Client: An arginine on an exposed strand marks this site on my target, a putative nickel-responsive regulator from Pseudomonadota.

The target: MQRITVTLDEELVSEVDALMHARGYQNRSEAIRDLTRSGLKQANEEVAPEALCMGALVYVYDHAARDLSKRLTRHSHDHHDLTLSTLHVHINHESCLEVALLKGQGRALKQFSDEVTSSRSVRYGQLVIIPEE

My starting binder: GGEKEYEISVELSKKEAKYLLRYLAAFKRFKKLFKKLAEKFGAEDEEELYSLFFAIFNIYFASGKIEEFFELLELLLKANSDDYEERKKNQ

This is the structural model for those sequences.
Amino acid sequence: MQRITVTLDEELVSEVDALMHARGYQNRSEAIRDLTRSGLKQANEEVAPEALCMGALVYVYDHAARDLSKRLTRHSHDHHDLTLSTLHVHINHESCLEVALLKGQGRALKQFSDEVTSSRSVRYGQLVIIPEE
Amino acid sequence: GGEKEYEISVELSKKEAKYLLRYLAAFKRFKKLFKKLAEKFGAEDEEELYSLFFAIFNIYFASGKIEEFFELLELLLKANSDDYEERKKNQ
């Protein structure tokens, strides 16, 4: 065990304070300690398929695949129970990038990701998930 | 006004301390890149965009893939278009 002193800016302290209130921590040091321990533990564990997860799905696809682009957009809309937020960007004249913040069971997120990224028009597809606490 | 910074002392194992310090360094880098991204997109609702990217940042960091997150931000900064569309679930 060692004692360290860290400097947090106001934005990060506000997030710590919000979690402190929501979870009943007595002070910022206790909150930071528990969050750090939980984060380190999660980094070393595999995600169970039935666990409730947060996820990020990132993919790039050709705008020229218009029917596929509409289908991918409809898939995201049809799975709105998994999707918390999306960002859509035209990265050049021919390519689109989508970033989706997801919440749901790990198997559901993986299935949704597989449906999106199995298309041959998708050139870059990545799902990143972590268990929700 | 100037930015407020808070010093906090925490007792941690060596591994936990290393993890926390890596997180704080990554967060500082995220803030710098996000500021550039927000300026590029001219975001009127910067707070909503920040909330999205902060959540994604935390997911990537916790999964051990933080360098891939920074690659994503660099891709967005290099995008030809400064247009974007963000859709948030209504709750």

Consultant: That is target Arg3, salt-bridged to binder Glu11. All structures and outcomes here are computed by a prediction model, not measured. Edited residues are the binder's, and their contact partners are the target's.

Client: Take Tyr6→Leu + Tyr19→Phe + Tyr60→Phe. Tyr6 lies against Glu10 and Val13, while Tyr19 and Tyr60 hydrogen-bond to Gly39's backbone and Gln126.

Consultant: Predicted binding is essentially unchanged, so the start remains the running best. Leu6 keeps its backbone pairing with Leu8. Both phenylalanines lose their hydrogen bonds but retain packing, which may suffice.

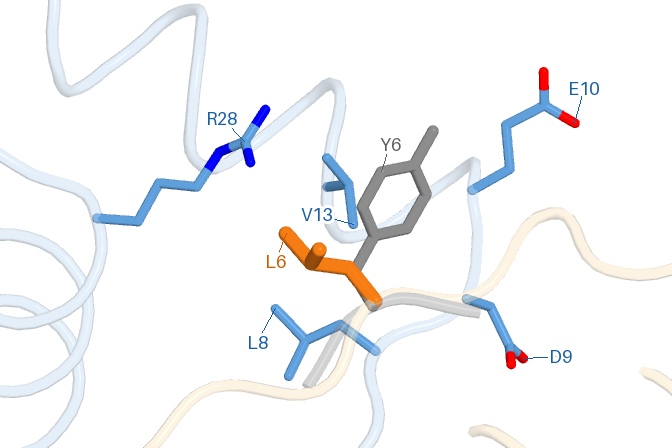
Tyr6→Leu near target Glu10, Val13 and Arg28, with the old side chain gray, the new orange and target residues blue. The close-ups each come from a single predicted structure, whose polar contacts are dashed; the text follows the consensus of the predictions, so the two can differ.

Client: What about Leu12→Gln + Ser63→Leu + Lys65→Ile? Leu12 nestles against Ile4, Arg33 and Thr36; the others graze Val128.

Consultant: A large predicted loss, with no reliable placement of the binder. Burying a polar amide against Ile4 is a plausible cause.

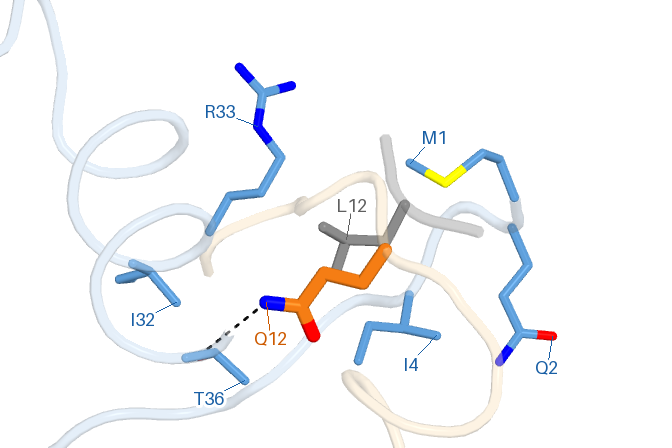
Leu12→Gln beside target Ile4, Arg33 and Thr36.

Client: And Tyr50→His + Ile56→Met + Glu68→Asn? Tyr50 brushes Glu11, Ile56 meets Ala56 and Val99, and Glu68 hydrogen-bonds to Gln126.

Consultant: It comes out behind in the prediction. His50 gains a hydrogen bond to Glu11, but Asn68 loses its own and Met56 leaves Ala56. Flexible methionine may fit this hydrophobic patch less snugly.

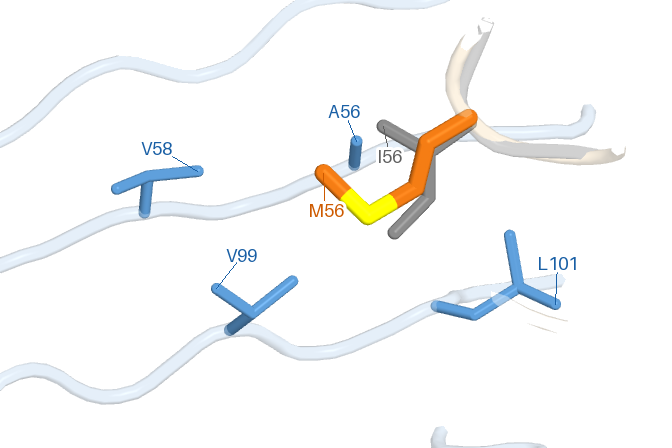
Ile56→Met near target Ala56 and Val99.

Client: Consider Glu16→Lys + Leu72→Ile + Leu76→Phe. Glu16 salt-bridges Arg37, Leu72 covers Val58, Leu97 and Val99, and Leu76 touches Val89.

Consultant: Predicted binding is sharply reduced. Phe76 reaches further, to Ile91 and Leu97, but Ile72 shifts to Val60 and Tyr124. Lys16 replaces the bridge with a positive charge beside Arg37, which probably repels it.

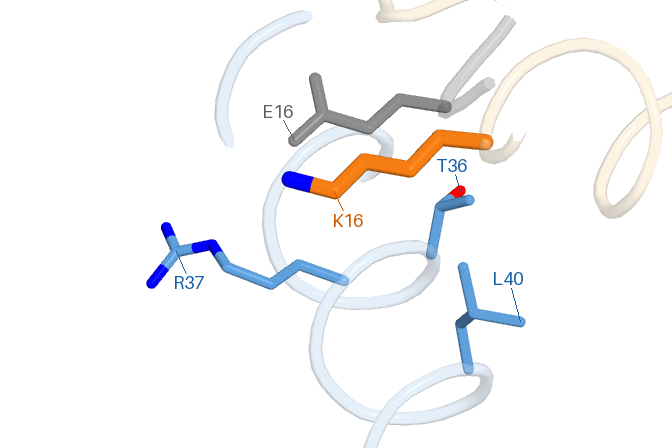
Glu16→Lys beside target Thr36, Arg37 and Leu40.

Client: How does Leu24→Phe + Ile59→Lys + Arg87→Ser fare? Leu24 contacts Val6 and Leu8, Ile59 covers Met54, Gly55, Val128 and Ile130, and Arg87 pairs with Thr86's backbone.

Consultant: It is far less likely to bind, by the model, which finds no convincing arrangement. I suspect the charge placed on Ile59's greasy patch, though Phe24 could also crowd its neighbours.

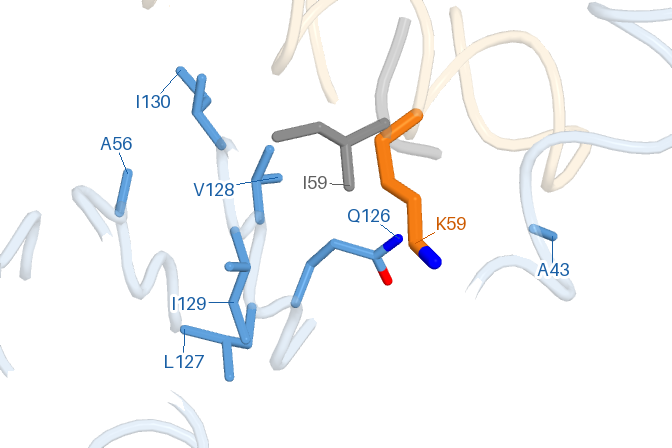
Ile59→Lys near target Ala56, Val128 and Ile130.

Client: Then Ile59→Met + Ala79→Gly + Asp83→Glu? Ile59 sits on that patch, Ala79 touches Ile91, and Asp83 skims Val89 and His90.

Consultant: The predicted loss is large. Met59 holds only Ala56, Gly79 and Glu83 make no lasting contact, and binder Asn80 loses its backbone bond to Ile91. The patch may need isoleucine's shape, and glycine may loosen the loop.

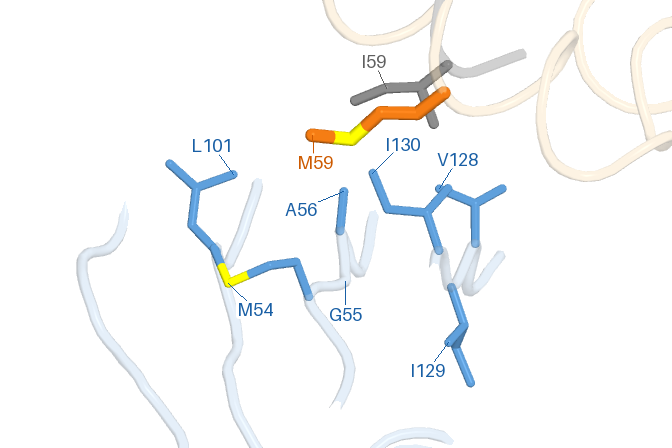
Ile59→Met near target Met54, Ala56, Val128 and Ile130.

Client: Suppose Val10→Trp + Glu16→Trp + Tyr60→Leu. Val10 tucks against Ser29, Ile32 and Arg33, Glu16 bridges to Arg37, and Tyr60 bonds to Gln126.

Consultant: This falls far behind in the prediction, without a dependable docking position. Tryptophan probably overfills valine's niche, and the other edits remove polar partners.

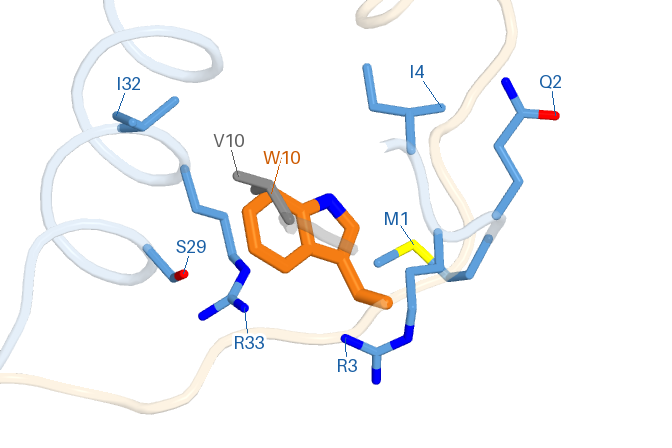
Val10→Trp, laid onto the earlier design's pose, near target Ile4, Ser29, Ile32 and Arg33.

Client: What of Glu16→Trp + Tyr50→Glu + Asn80→Leu? Glu16 holds Arg37, Tyr50 brushes Glu11, and Asn80 pairs with Ile91's backbone.

Consultant: Predicted binding is greatly reduced, and the binder's placement is uncertain. Losing the bridge and bringing an acid near target Glu11 could both contribute.

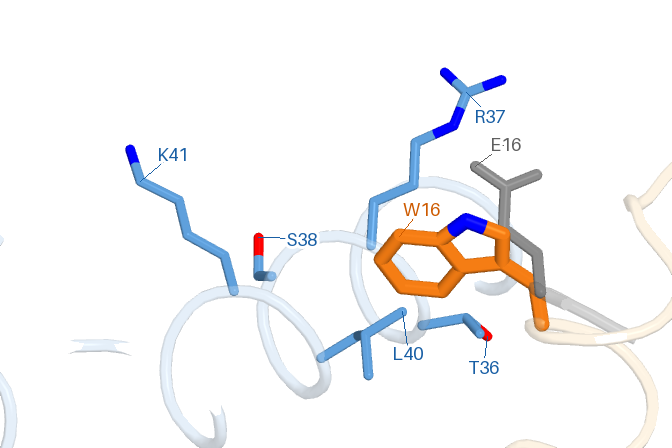
Glu16→Trp beside target Arg37 and Leu40.

Client: And Ser9→Trp + Glu16→Ala + Tyr84→Leu? Ser9 hydrogen-bonds to Thr5, Glu16 engages Arg37, and Tyr84 rests on Leu87.

Consultant: A large predicted loss. Trp9 drops the Thr5 bond, Ala16 cannot bridge, Leu84 moves to Val89, and binder Glu11 loses its Arg3 bridge. Every Glu16 replacement accompanies a loss, suggesting the acid matters, though none isolates it.

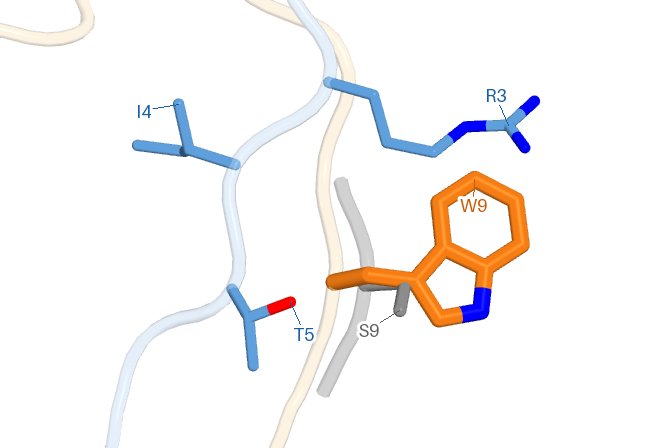
Ser9→Trp beside target Arg3 and Thr5.

Client: Take Phe27→Trp + Leu52→Glu + Glu86→Phe. Phe27 touches Leu12, Leu52 touches Leu101, and Glu86 hardly reaches the strand around Thr86.

Consultant: Predicted binding is improved, and all three edits enter the running best. Trp27 keeps Leu12, adds Glu11 and hydrogen-bonds to Asp9. Glu52 bonds to Ser85, while Phe86 lies against Ser85 and Leu87. Broader rings, one with a hydrogen-bond donor, plausibly help, but the credit is shared.

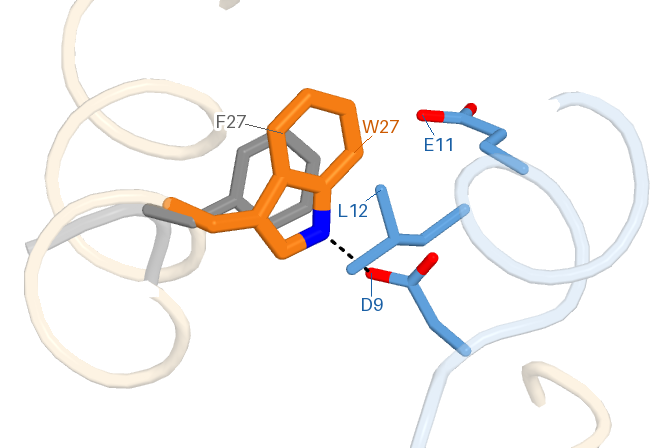
Phe27→Trp beside target Asp9, Glu11 and Leu12.

Client: From there, Val10→Thr + Lys15→Met + Asn80→Phe? Val10 occupies its niche, Lys15 leans on Leu40, and Asn80 meets Ile91 and Asn92.

Consultant: It comes out level in the prediction and is not kept. Thr10, about valine's size, trades packing on Ile32 and Arg33 for hydrogen bonds to Ser29, perhaps an even exchange. Met15 largely leaves Leu40, and Phe80 preserves the backbone pairing.

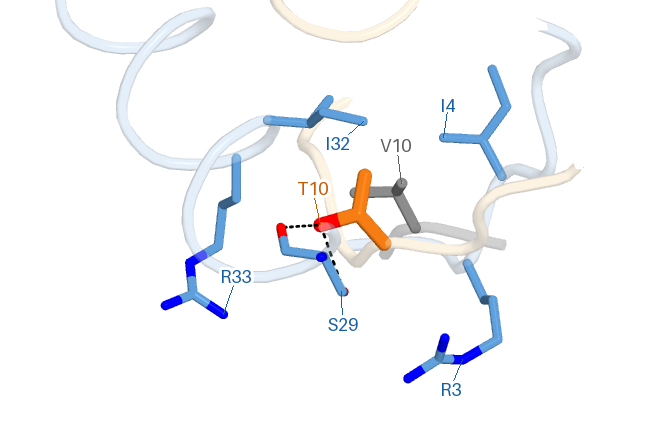
Val10→Thr near target Ser29, Ile32 and Arg33.

Client: What about Leu20→Met + Tyr50→Gly + Lys89→Leu? Leu20 contacts Val6 and Ile32, Tyr50 has no stable partner, and Lys89 pairs with Leu84.

Consultant: No real predicted change, so the running best stands. Met20 shifts to Thr36, Gly50 remains unengaged, and Leu89 adds Thr83. The Leu84 pairing survives, presumably because it uses the backbone.

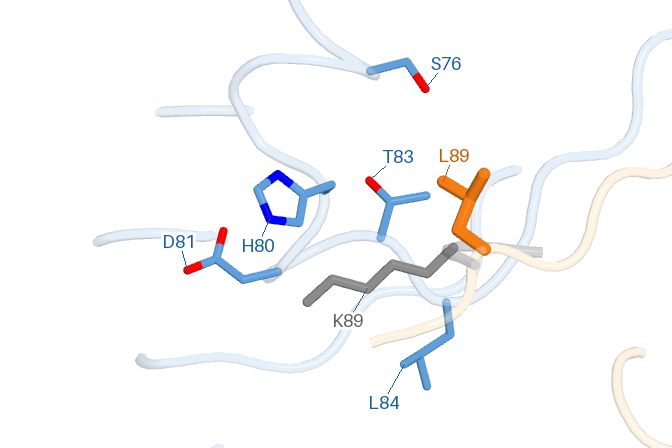
Lys89→Leu near target Thr83 and Leu84.

Client: And Leu24→Met + Lys65→Val + Asn80→Ala? Leu24 touches Val6 and Leu8, Lys65 grazes Gln126 and Val128, and Asn80 meets Ile91 and Asn92.

Consultant: It is much less likely to bind, by the model. Yet Met24 and Ala80 keep their partners, and Val65 settles on Val128. Binder Lys4 loses its backbone bond to Glu10, but the contacts hardly explain such a drop.

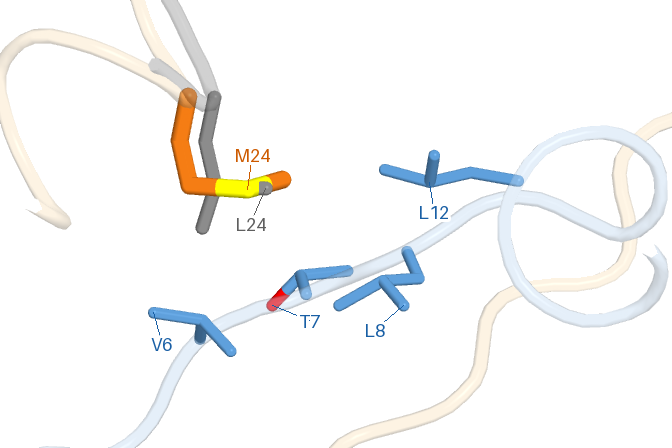
Leu24→Met beside target Val6 and Leu8.

Client: Consider Ser9→Tyr + Tyr23→Thr + Ser81→Tyr. Ser9 bonds to Thr5, Tyr23 covers Leu12, and Ser81 touches His90.

Consultant: Predicted binding is reduced. Tyr81 adds Asn92, but Thr23 loses Leu12, and Tyr9 rests on Arg3 and Thr5 without serine's bond to Thr5. As with tryptophan, a ring may suit position 9 poorly.

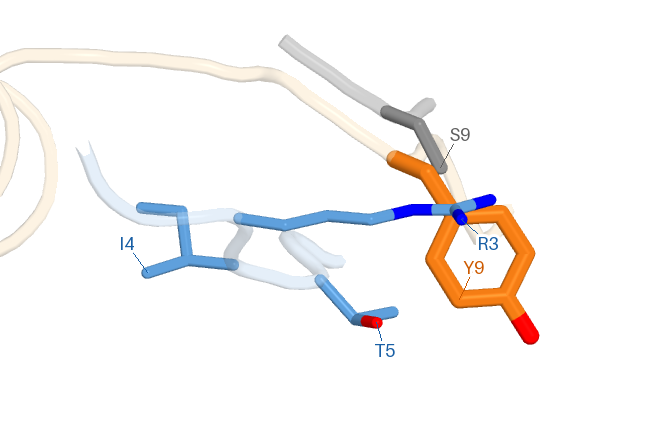
Ser9→Tyr beside target Arg3 and Thr5.

Client: How about Tyr19→Leu + Tyr50→His + Glu68→Asn? Tyr19 meets Gly39 and Leu40, Tyr50 is unengaged, and Glu68 bonds to Gln126.

Consultant: Predicted binding holds about steady, and nothing is carried forward. Leu19 gives up a hydrogen bond but adds Thr36, His50 bonds to Glu11, and Asn68 merely touches Gln126. That points toward Ile56→Met in the earlier loss with His50 and Asn68, although the backgrounds differ.

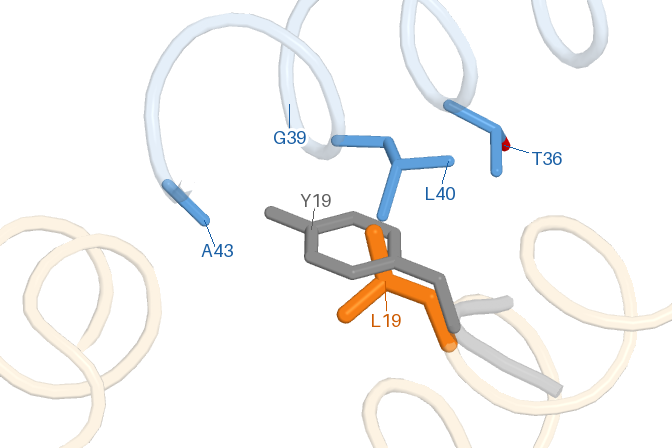
Tyr19→Leu near target Thr36, Gly39 and Leu40.

Client: Then Glu5→Ala + Lys14→Tyr + Tyr60→Phe? Glu5 lies on Thr7, Lys14 skims Gln2, and Tyr60 contacts Gln126 and Val128.

Consultant: A predicted loss. Ala5 scarcely reaches Thr7, Tyr14 adds nothing, Phe60 keeps only Val128, and binder Trp27 loses its Asp9 bond. Phe60 was tolerated earlier, so its missing hydroxyl is unlikely to be the whole reason.

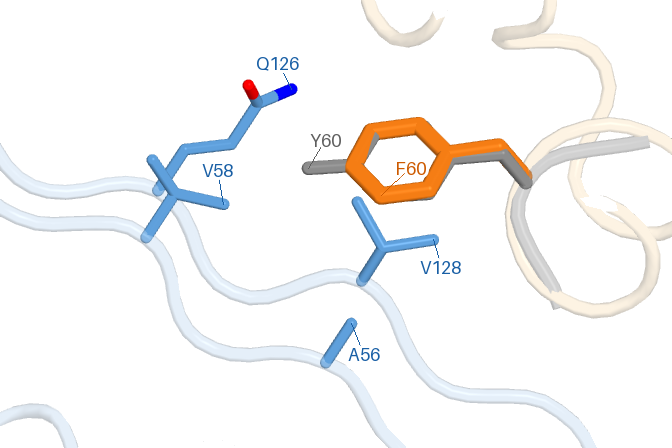
Tyr60→Phe near target Gln126 and Val128.

Client: And Glu52→Tyr + Phe54→Lys + Ala62→Ile? Glu52 bonds to Ser85, Phe54 lies against Glu15, and Ala62 touches Ile130.

Consultant: This comes out ahead in the prediction, and all three edits are kept. Tyr52 spans Ser85, Leu87, Val99 and Leu101, hydrogen-bonding to the backbones of Leu87 and Val99. Lys54 salt-bridges Glu11 and Glu15, and Ile62 adds Gln42 and Ala43. Fuller packing and matched charges probably combine.

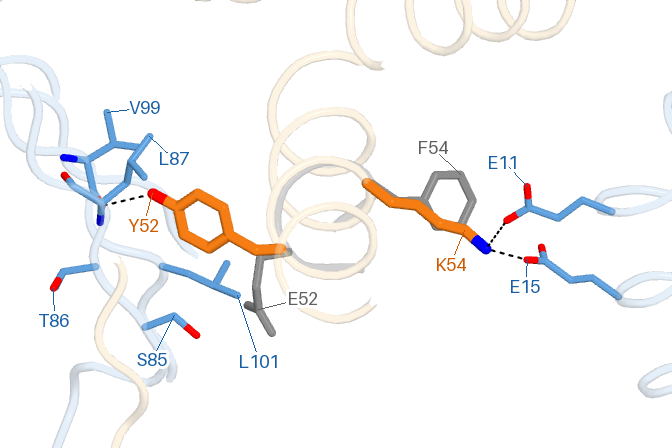
Glu52→Tyr + Phe54→Lys near target Glu11, Glu15, Leu87, Val99 and Leu101.

Client: Which design is best overall?

Consultant: That one, with Phe27→Trp + Leu52→Tyr + Phe54→Lys + Ala62→Ile + Glu86→Phe relative to the start. Its predicted gain is large, and its modelled interface is confident.

Its sequence: GGEKEYEISVELSKKEAKYLLRYLAAWKRFKKLFKKLAEKFGAEDEEELYSYFKAIFNIYFISGKIEEFFELLELLLKANSDDYEFRKKNQ

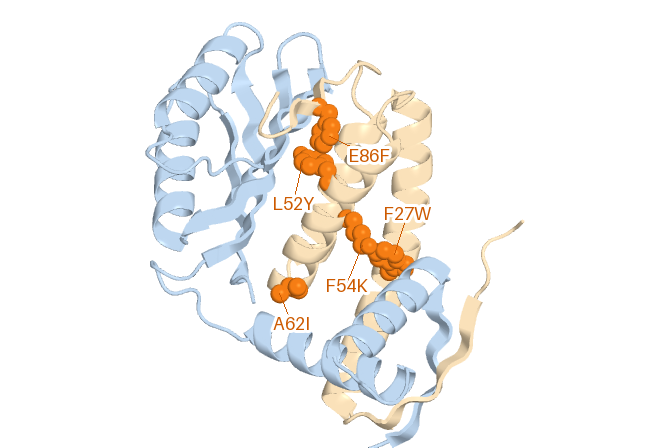
The final complex, target pale blue and binder pale orange, with side chains that differ from the start as orange spheres.

Client: So what does this target want?

Consultant: The predictions favor backbone pairing along two target strands, Gln2 to Leu8 and Leu84 to Ile91. On the binder, they favor small residues at 9 and 10, leucine at 12 and 24, and isoleucine at 59 over target Val128 and Ile130. They favor an acid at 16 facing target Arg37, and Trp27 and Lys54 facing the target's acidic Asp9, Glu11 and Glu15. Rings at binder 52 and 86 cover target Leu87, and Ile62 extends the packing.

They argue against bulky rings at binder 9 and 10, polar or charged side chains at 12 and 59, and giving up Glu16. Since edits always come in groups, each single-position preference remains an inference.